Client: Which surface does my antibody Fv cover on this Paenibacillus HTH araC/xylS-type domain-containing protein?

Target: MTANHLSYVFKTQLGVTIHNYLKHVRIEQAKLRIFQGSQNLTEIAEDVGFSSIHLFSRTFKANVGVMPSKFAAIDSTSINK

Starting heavy (HC) and light (LC) variable domains: VH: QVQLVQSGAEVKKPGSSVKVSCKASGYSILQYLMHWVRQAPGQGLEWIGYIALKFDVIEYNQKFKDKATITADESTNTAYMELSSLRSEDTAVYYCARSYRGFNYWGQGTLVTVSS VL: DIQMTQSPSTLSASVGDRVTITCSASSSLYHVHWYQQKPGKAPKLLIYTTSNLASGVPARFSGSGSGTEFTLTISSLQPDDFATYYCHQDKILPYTFGQGTKVEVK

This is the structural model for those sequences.
């Protein structure tokens, strides 16, 4: 089974592309790491698989509705002071 | 003041189950991850899993996924861990711990002893 | 799984000694956390994110390191410091601890 065939089956069975599903998983993992408080946002972006903090921030805002830094501030504590 | 108070020690027979509670005070269990860690007699620390109740997420160490079931109850501010199909090697002290910048608060521990 | 290996496993020391404990990770980490545990007690967070003292921890404790090698240092050992120390990683599931270093009276 080829990668193109797997992508086709994934989309037809799940109704989303593999790439969009990966973005969702990465953003959910990022939320948990922000909540854990052990890493700064650059480390989180790298750790969950984004190539840059800019791409991470844009993707995070698109999926969550706020910038990662603002999401962290909602808990009234800074990530990695 | 943040405090985690666990249920008392248990002596169990092989094949039975046990449910350990961890009642949080001084904060809401929605605000932080709650972890479970075990320590067999004379041994080191071993991470079992966590619950992130705010996100409805539970993660397990693969070693424990068929042994432990982690839950929580927001209305009583209490986390739980149930151990099933107990064996003698499950004898250990079990801790709950809250994480924020490391495991910054720990329960006092619950000794679970499994013997014939 | 990330293996965390502490050295030494046991350390005999006297009050006033400088104590250094190392933690080696099987792959690169951004940081480790350190815990102190006395017999019959829960672990206590000592240092978070490699070098930050937890609340109430005396200034004689310090941490450093990066990548795969991290250290905990006690600059002048006190009677209250005889205990077992654990390093801990929370980057990659499953989270893992070092096997522990027991600091005992010489």
């Amino acid at each position: 089974m080829t990668a193109n065939h797997l992508s086709y089956v994934f989309k037809t069975q799940l109704g989303v592309t593999i790439h969009n599903y990966l973005k969702h998983v990465r953003i959910e993992q990022a939320k948990l790491r922000i909540f854990q408080g052990s890493q700064n946002l650059t480390e989180i972006a790298e750790d969950v698989g984004f190539s840059s903090i800019h791409l991470f921030s844009r993707t995070f805002k698109a999926n969550v509705g706020v910038m990662p830094s603002k999401f962290a501030a909602i808990d009234s504590t800074s990530i990695n002071k | 003041q943040v405090q985690l108070v666990q249920s008392g020690a248990e002596v169990k027979k092989p094949g039975s189950s046990v449910k350990v509670s961890c009642k949080a005070s001084g904060y809401s269990i929605l605000q932080y991850l709650m972890h479970w860690v075990r320590q067999a007699p004379g041994q080191g620390l071993e991470w079992i899993g966590y619950i992130a109740l705010k996100f409805d997420v539970i993660e397990y160490n693969q070693k424990f996924k068929d042994k432990a079931t982690i839950t929580a109850d927001e209305s009583t501010n209490t986390a739980y861990m149930e151990l099933s199909s107990l064996r003698s090697e499950d004898t250990a002290v079990y801790y709950c711990a809250r994480s924020y910048r490391g495991f910054n608060y720990w329960g006092q521990g619950t000794l679970v002893t499994v013997s014939s | 799984d990330i293996q965390m290996t502490q050295s030494p496993s046991t350390l005999s020391a006297s009050v006033g000694d400088r104590v250094t404990i190392t933690c080696s990770a099987s792959s690169s980490l951004y940081h480790v956390h350190w815990y102190q545990q006395k017999p019959g007690k829960a672990p206590k967070l000592l240092i978070y994110t490699t070098s930050n003292l937890a609340s109430g921890v005396p200034a004689r404790f310090s941490g450093s390191g990066s990548g795969t090698e991290f250290t905990l240092t006690i600059s002048s050992l006190q009677p209250d410091d005889f205990a077992t120390y654990y390093c801990h990683q929370d980057k990659i599931l499953p989270y893992t601890f070092g096997q522990g270093t027991k600091v005992e009276v010489k």

Consultant: It covers a helical stretch including L32, F35 and Q36, the loop at G37 and S38, and an acidic helix bearing E43, E46 and D47. Antibody numbering runs sequentially along each chain. Every structure and binding effect here is computed, not measured.

Client: The first trial swaps HC F to I at position 55 and LC T to N at position 49. What happens?

Consultant: Predicted affinity falls sharply. In CDR-H2, F55 lies against target K31, L32, F35 and F71, while T49 in CDR-L2 meets target S38. The variant has no reliable placement, and neither swap can be singled out.

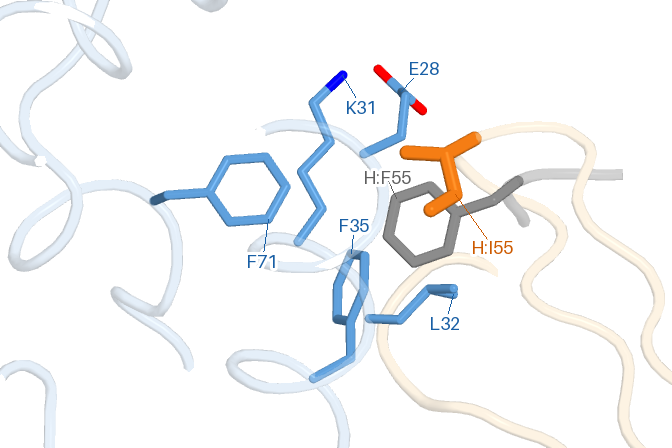
HC F to I at position 55 near target K31, L32, F35 and F71, with the old side chain gray, the new orange and the target blue. In every panel, a dashed line is a polar contact in that particular model; the text counts only contacts that most of the models share.

Client: And HC Y to D at position 32 with HC K to Y at position 54?

Consultant: Predicted binding is weaker, and the pose uncertain. Y32 in CDR-H1 only grazes target F35, but K54 in CDR-H2 rests on it and forms a salt bridge with target D75, which tyrosine cannot do.

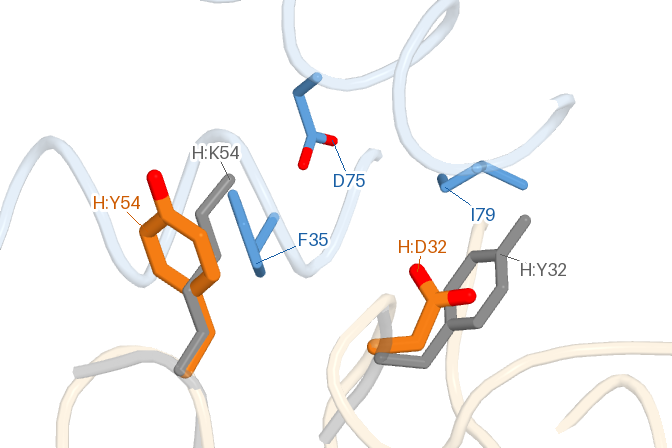
HC Y to D at position 32 and K to Y at position 54, with target F35, D75 and I79.

Client: What about HC L to F at position 33 and HC F to L at position 55?

Consultant: Predicted affinity falls. L33 in CDR-H1 and F55 both lean on target F35, so two of its hydrophobic partners change shape together. No dependable pose emerges to show which matters.

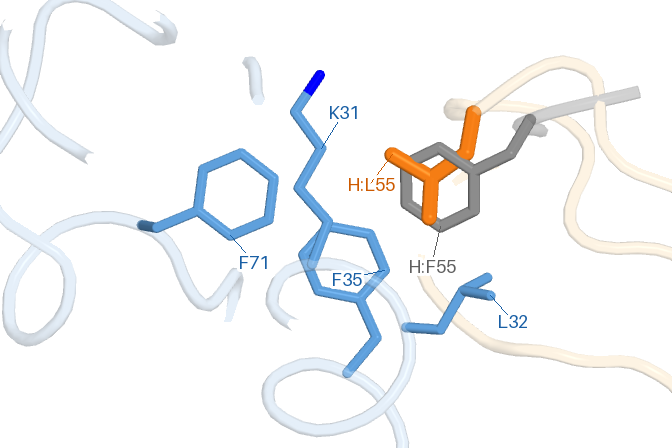
HC F to L at position 55, with target K31, L32, F35 and F71.

Client: Next, HC Y to D at position 50 and LC Y to Q at position 30?

Consultant: Predicted binding is about the same. In CDR-H2, position 50 loses only a faint touch on target L32. In CDR-L1, Y30 lies along target E43, E46 and D47, hydrogen-bonding to E46. Glutamine keeps the E43 contact and bonds to Q39 and D47 instead, perhaps an even trade.

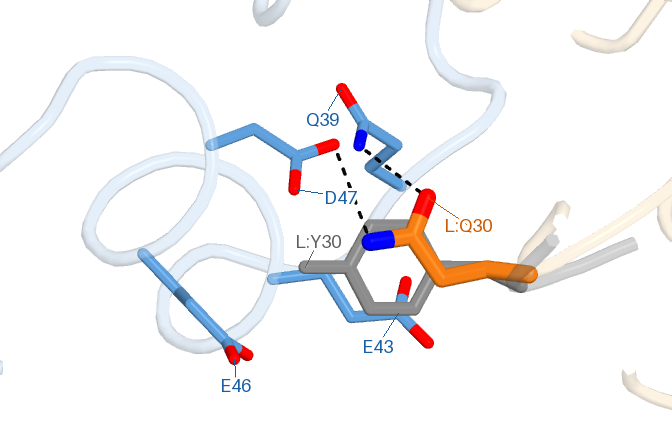
LC Y to Q at position 30, with target Q39, E43, E46 and D47.

Client: HC S to A at position 99, plus LC D to E at position 90?

Consultant: Predicted affinity holds level. Position 99 in CDR-H3 hardly reaches the target either way. In CDR-L3, the longer glutamate preserves aspartate's hydrogen bond to target S38.

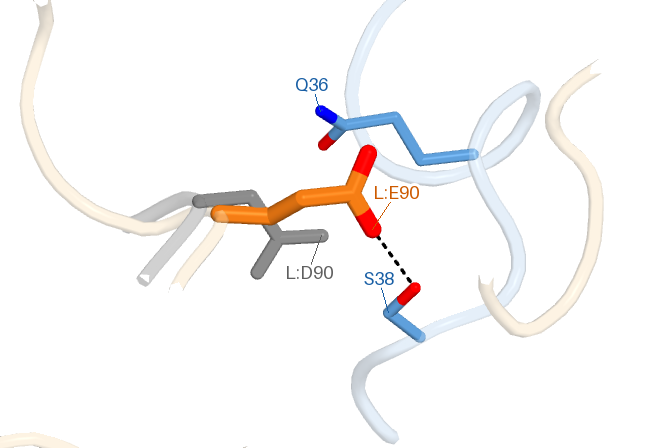
LC D to E at position 90, with target Q36 and S38.

Client: How does LC H to N at position 31 fare alone?

Consultant: There is little change in predicted binding. This CDR-L1 residue stops nestling against target S38 but still hydrogen-bonds to its backbone, suggesting the ring is dispensable.

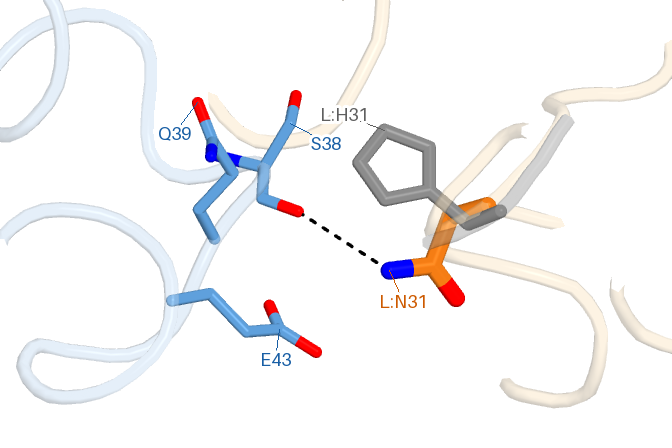
LC H to N at position 31, with target S38, Q39 and E43.

Client: What of HC Q to Y at position 31 with LC K to W at position 91?

Consultant: Predicted affinity rises, making this the running best. In CDR-H1, glutamine skims target F35, whereas tyrosine settles against I79. In CDR-L3, tryptophan retains lysine's backbone hydrogen bond to target R33 and its contact with D47, and adds a hydrogen bond to D47. The pose also shifts, so the credit cannot be divided.

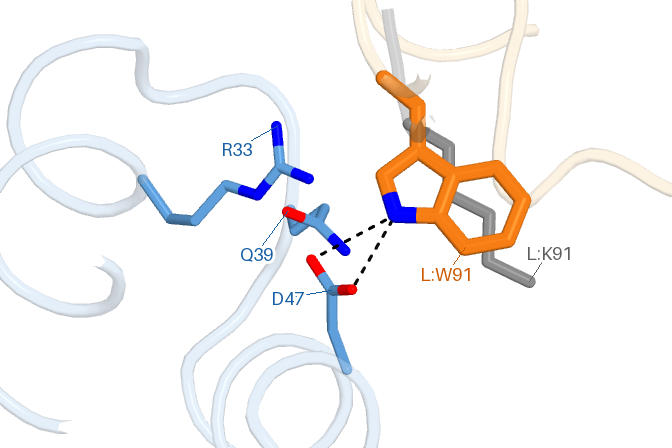
LC K to W at position 91, with target R33, Q39 and D47.

Client: From there, LC H to Q at position 33?

Consultant: Predicted binding is much weaker. H33, at the end of CDR-L1, hydrogen-bonds to target S38. Glutamine is polar too, yet gives no trustworthy pose, so histidine's particular geometry probably matters.

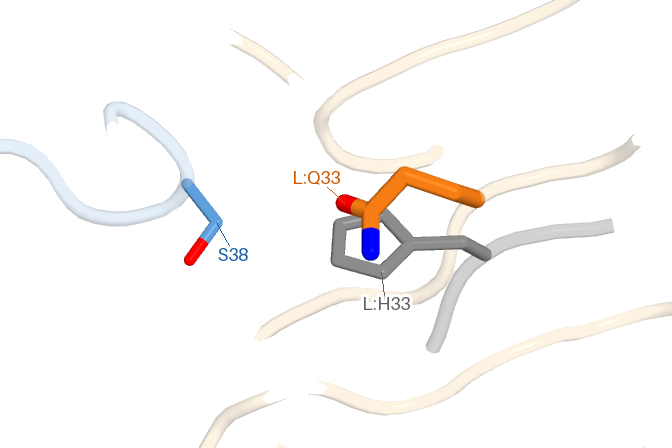
LC H to Q at position 33, with target S38.

Client: And HC S to G at position 99?

Consultant: Predicted binding is stronger, and glycine joins the running best. Both residues merely brush target F35, so contacts do not explain it. Glycine may let CDR-H3 adopt a more suitable backbone shape.

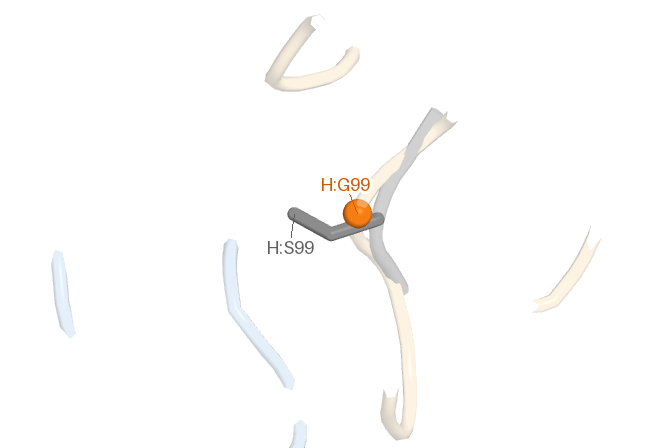
HC S to G at position 99, with no target residue close enough to draw.

Client: How about HC L to P at position 33 and LC Y to N at position 30?

Consultant: Predicted affinity drops steeply, leaving no credible pose. In the running best, L33 touches target L32 and Y30 hydrogen-bonds to target E46. Proline might distort CDR-H1, or asparagine might fall short of the acidic helix.

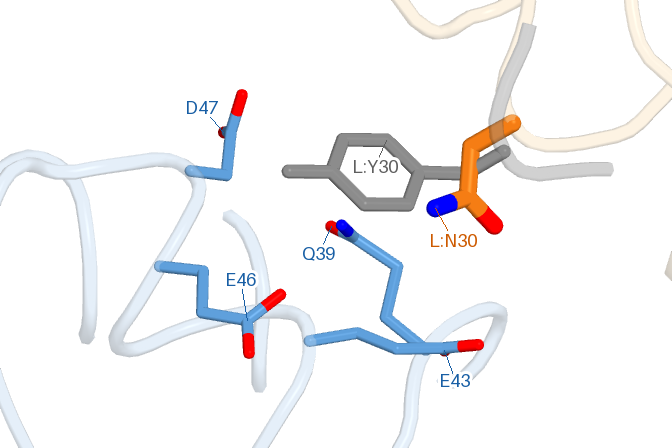
LC Y to N at position 30, with target Q39, E43, E46 and D47.

Client: HC R to Y at position 101, together with LC Y to K at position 30?

Consultant: Predicted binding is far weaker. R101 in CDR-H3 sits against target G37 and bonds backbone to backbone with Q36. Lysine might seem suited to the acids around Y30, but the pair cannot be placed reliably, and either swap could be responsible.

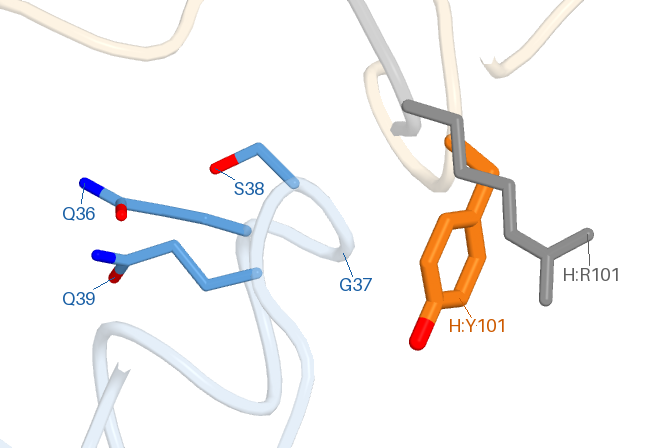
HC R to Y at position 101, with target Q36, G37, S38 and Q39.

Client: What does HC K to D at position 54 do?

Consultant: Predicted affinity falls a long way, with no settled pose. By now K54 lacks its salt bridge but still lies on target F35. Short, negatively charged aspartate probably makes a poor replacement beside that ring.

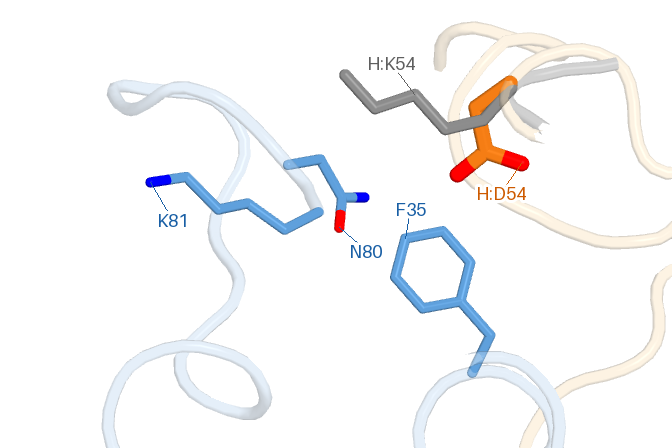
HC K to D at position 54, laid onto the earlier pose, with target F35, N80 and K81.

Client: And HC F to I at position 55, by itself?

Consultant: Predicted binding is much weaker. F55 covers target K31, F35 and F71, while isoleucine yields no convincing pose. Hydrophobicity alone seems insufficient, and branching next to the backbone may fit badly.

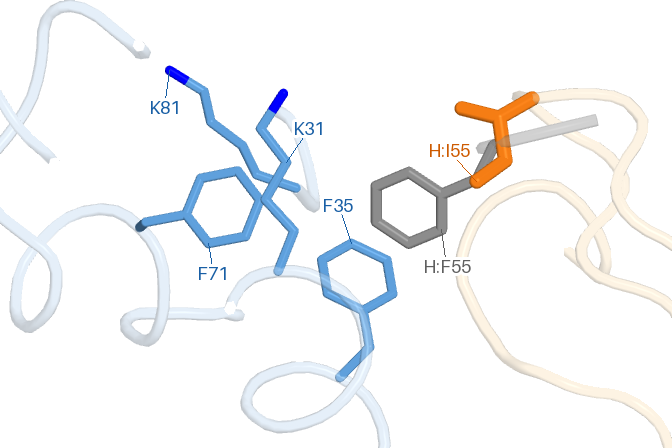
HC F to I at position 55, laid onto the earlier pose, with target K31, F35, F71 and K81.

Client: Then HC F to L at position 55 with LC W to R at position 91?

Consultant: Predicted affinity rises, and both swaps enter the running best. Leucine keeps target K31 and F35, exchanging F71 for L32, while HC L33 regains F35. Arginine keeps the backbone bond to target R33 and forms a salt bridge with D47, a natural charge match. Neither swap is isolated, though leucine's earlier setback may reflect its pairing with HC F33.

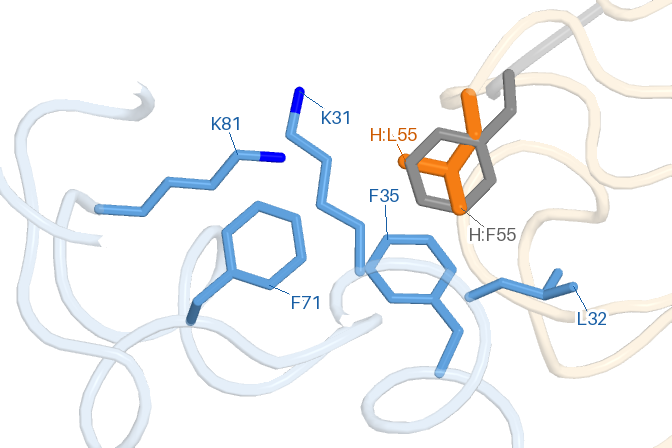
HC F to L at position 55, with target K31, L32, F35, F71 and K81.

Client: What about HC Y to I at position 50?

Consultant: Predicted binding is essentially unchanged, so tyrosine stays. Isoleucine loosens the contact with target L32, while HC L33 picks up Q36 and HC L55 picks up F71, possibly compensating.

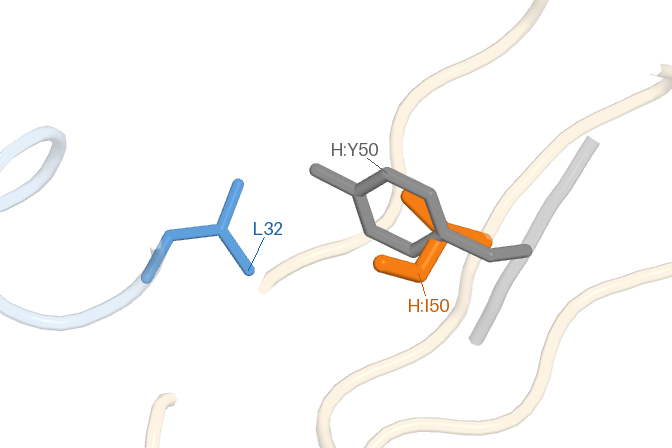
HC Y to I at position 50, with target L32.

Client: And HC L to M at position 33 with LC R to P at position 91?

Consultant: Predicted affinity falls heavily. Methionine keeps target F35 but trades L32 for Q36. Proline loses the R33 hydrogen bond and D47 salt bridge, and LC Y30 and D90 lose their bonds to target E46 and Q36. That suggests proline disrupts the LC contacts, although methionine may contribute.

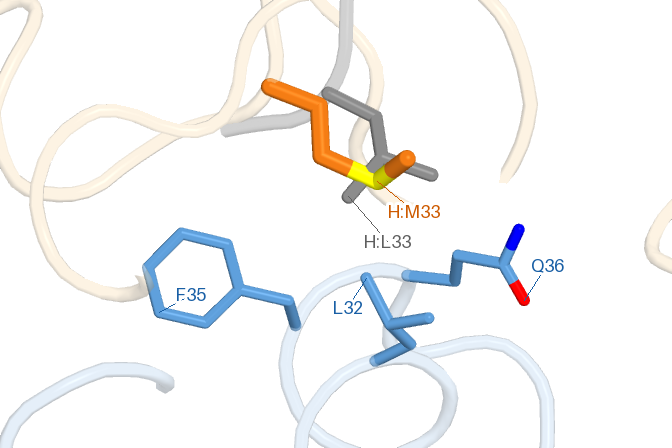
HC L to M at position 33, with target L32, F35 and Q36.

Client: Which design is best overall?

Consultant: The one carrying HC Y31, L55 and G99 with LC R91. Its predicted binding is far stronger than at the start, with moderate confidence in the interface, where HC Y31 and Y32 now meet target I74.

Final sequences: VH: QVQLVQSGAEVKKPGSSVKVSCKASGYSILYYLMHWVRQAPGQGLEWIGYIALKLDVIEYNQKFKDKATITADESTNTAYMELSSLRSEDTAVYYCARGYRGFNYWGQGTLVTVSS VL: DIQMTQSPSTLSASVGDRVTITCSASSSLYHVHWYQQKPGKAPKLLIYTTSNLASGVPARFSGSGSGTEFTLTISSLQPDDFATYYCHQDRILPYTFGQGTKVEVK

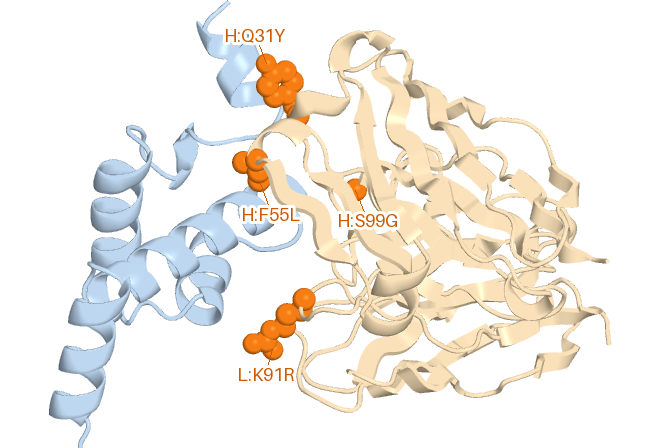
The final complex, target pale blue and binder pale orange, with side chains that differ from the start as orange spheres.

Client: So what does this target want?

Consultant: The predictions favor nonpolar cover over target L32 and F35, from leucine at HC 33, leucine or phenylalanine at HC 55, and the long chain of HC K54. Target Q36, G37 and S38 take polar partners and close backbone contact, from HC R101, LC H33, an acid at LC 90, and histidine or asparagine at LC 31. The acidic helix suits a hydrogen-bond donor such as tyrosine or glutamine at LC 30, and arginine at LC 91. HC 99 favors glycine, HC Y31 belongs to a favorable pair, and HC 50 is tolerant.

The predictions argue against HC I55, HC D54 and LC Q33, each costly alone. Proline at HC 33 or LC 91 is also suspect, though seen only in paired swaps.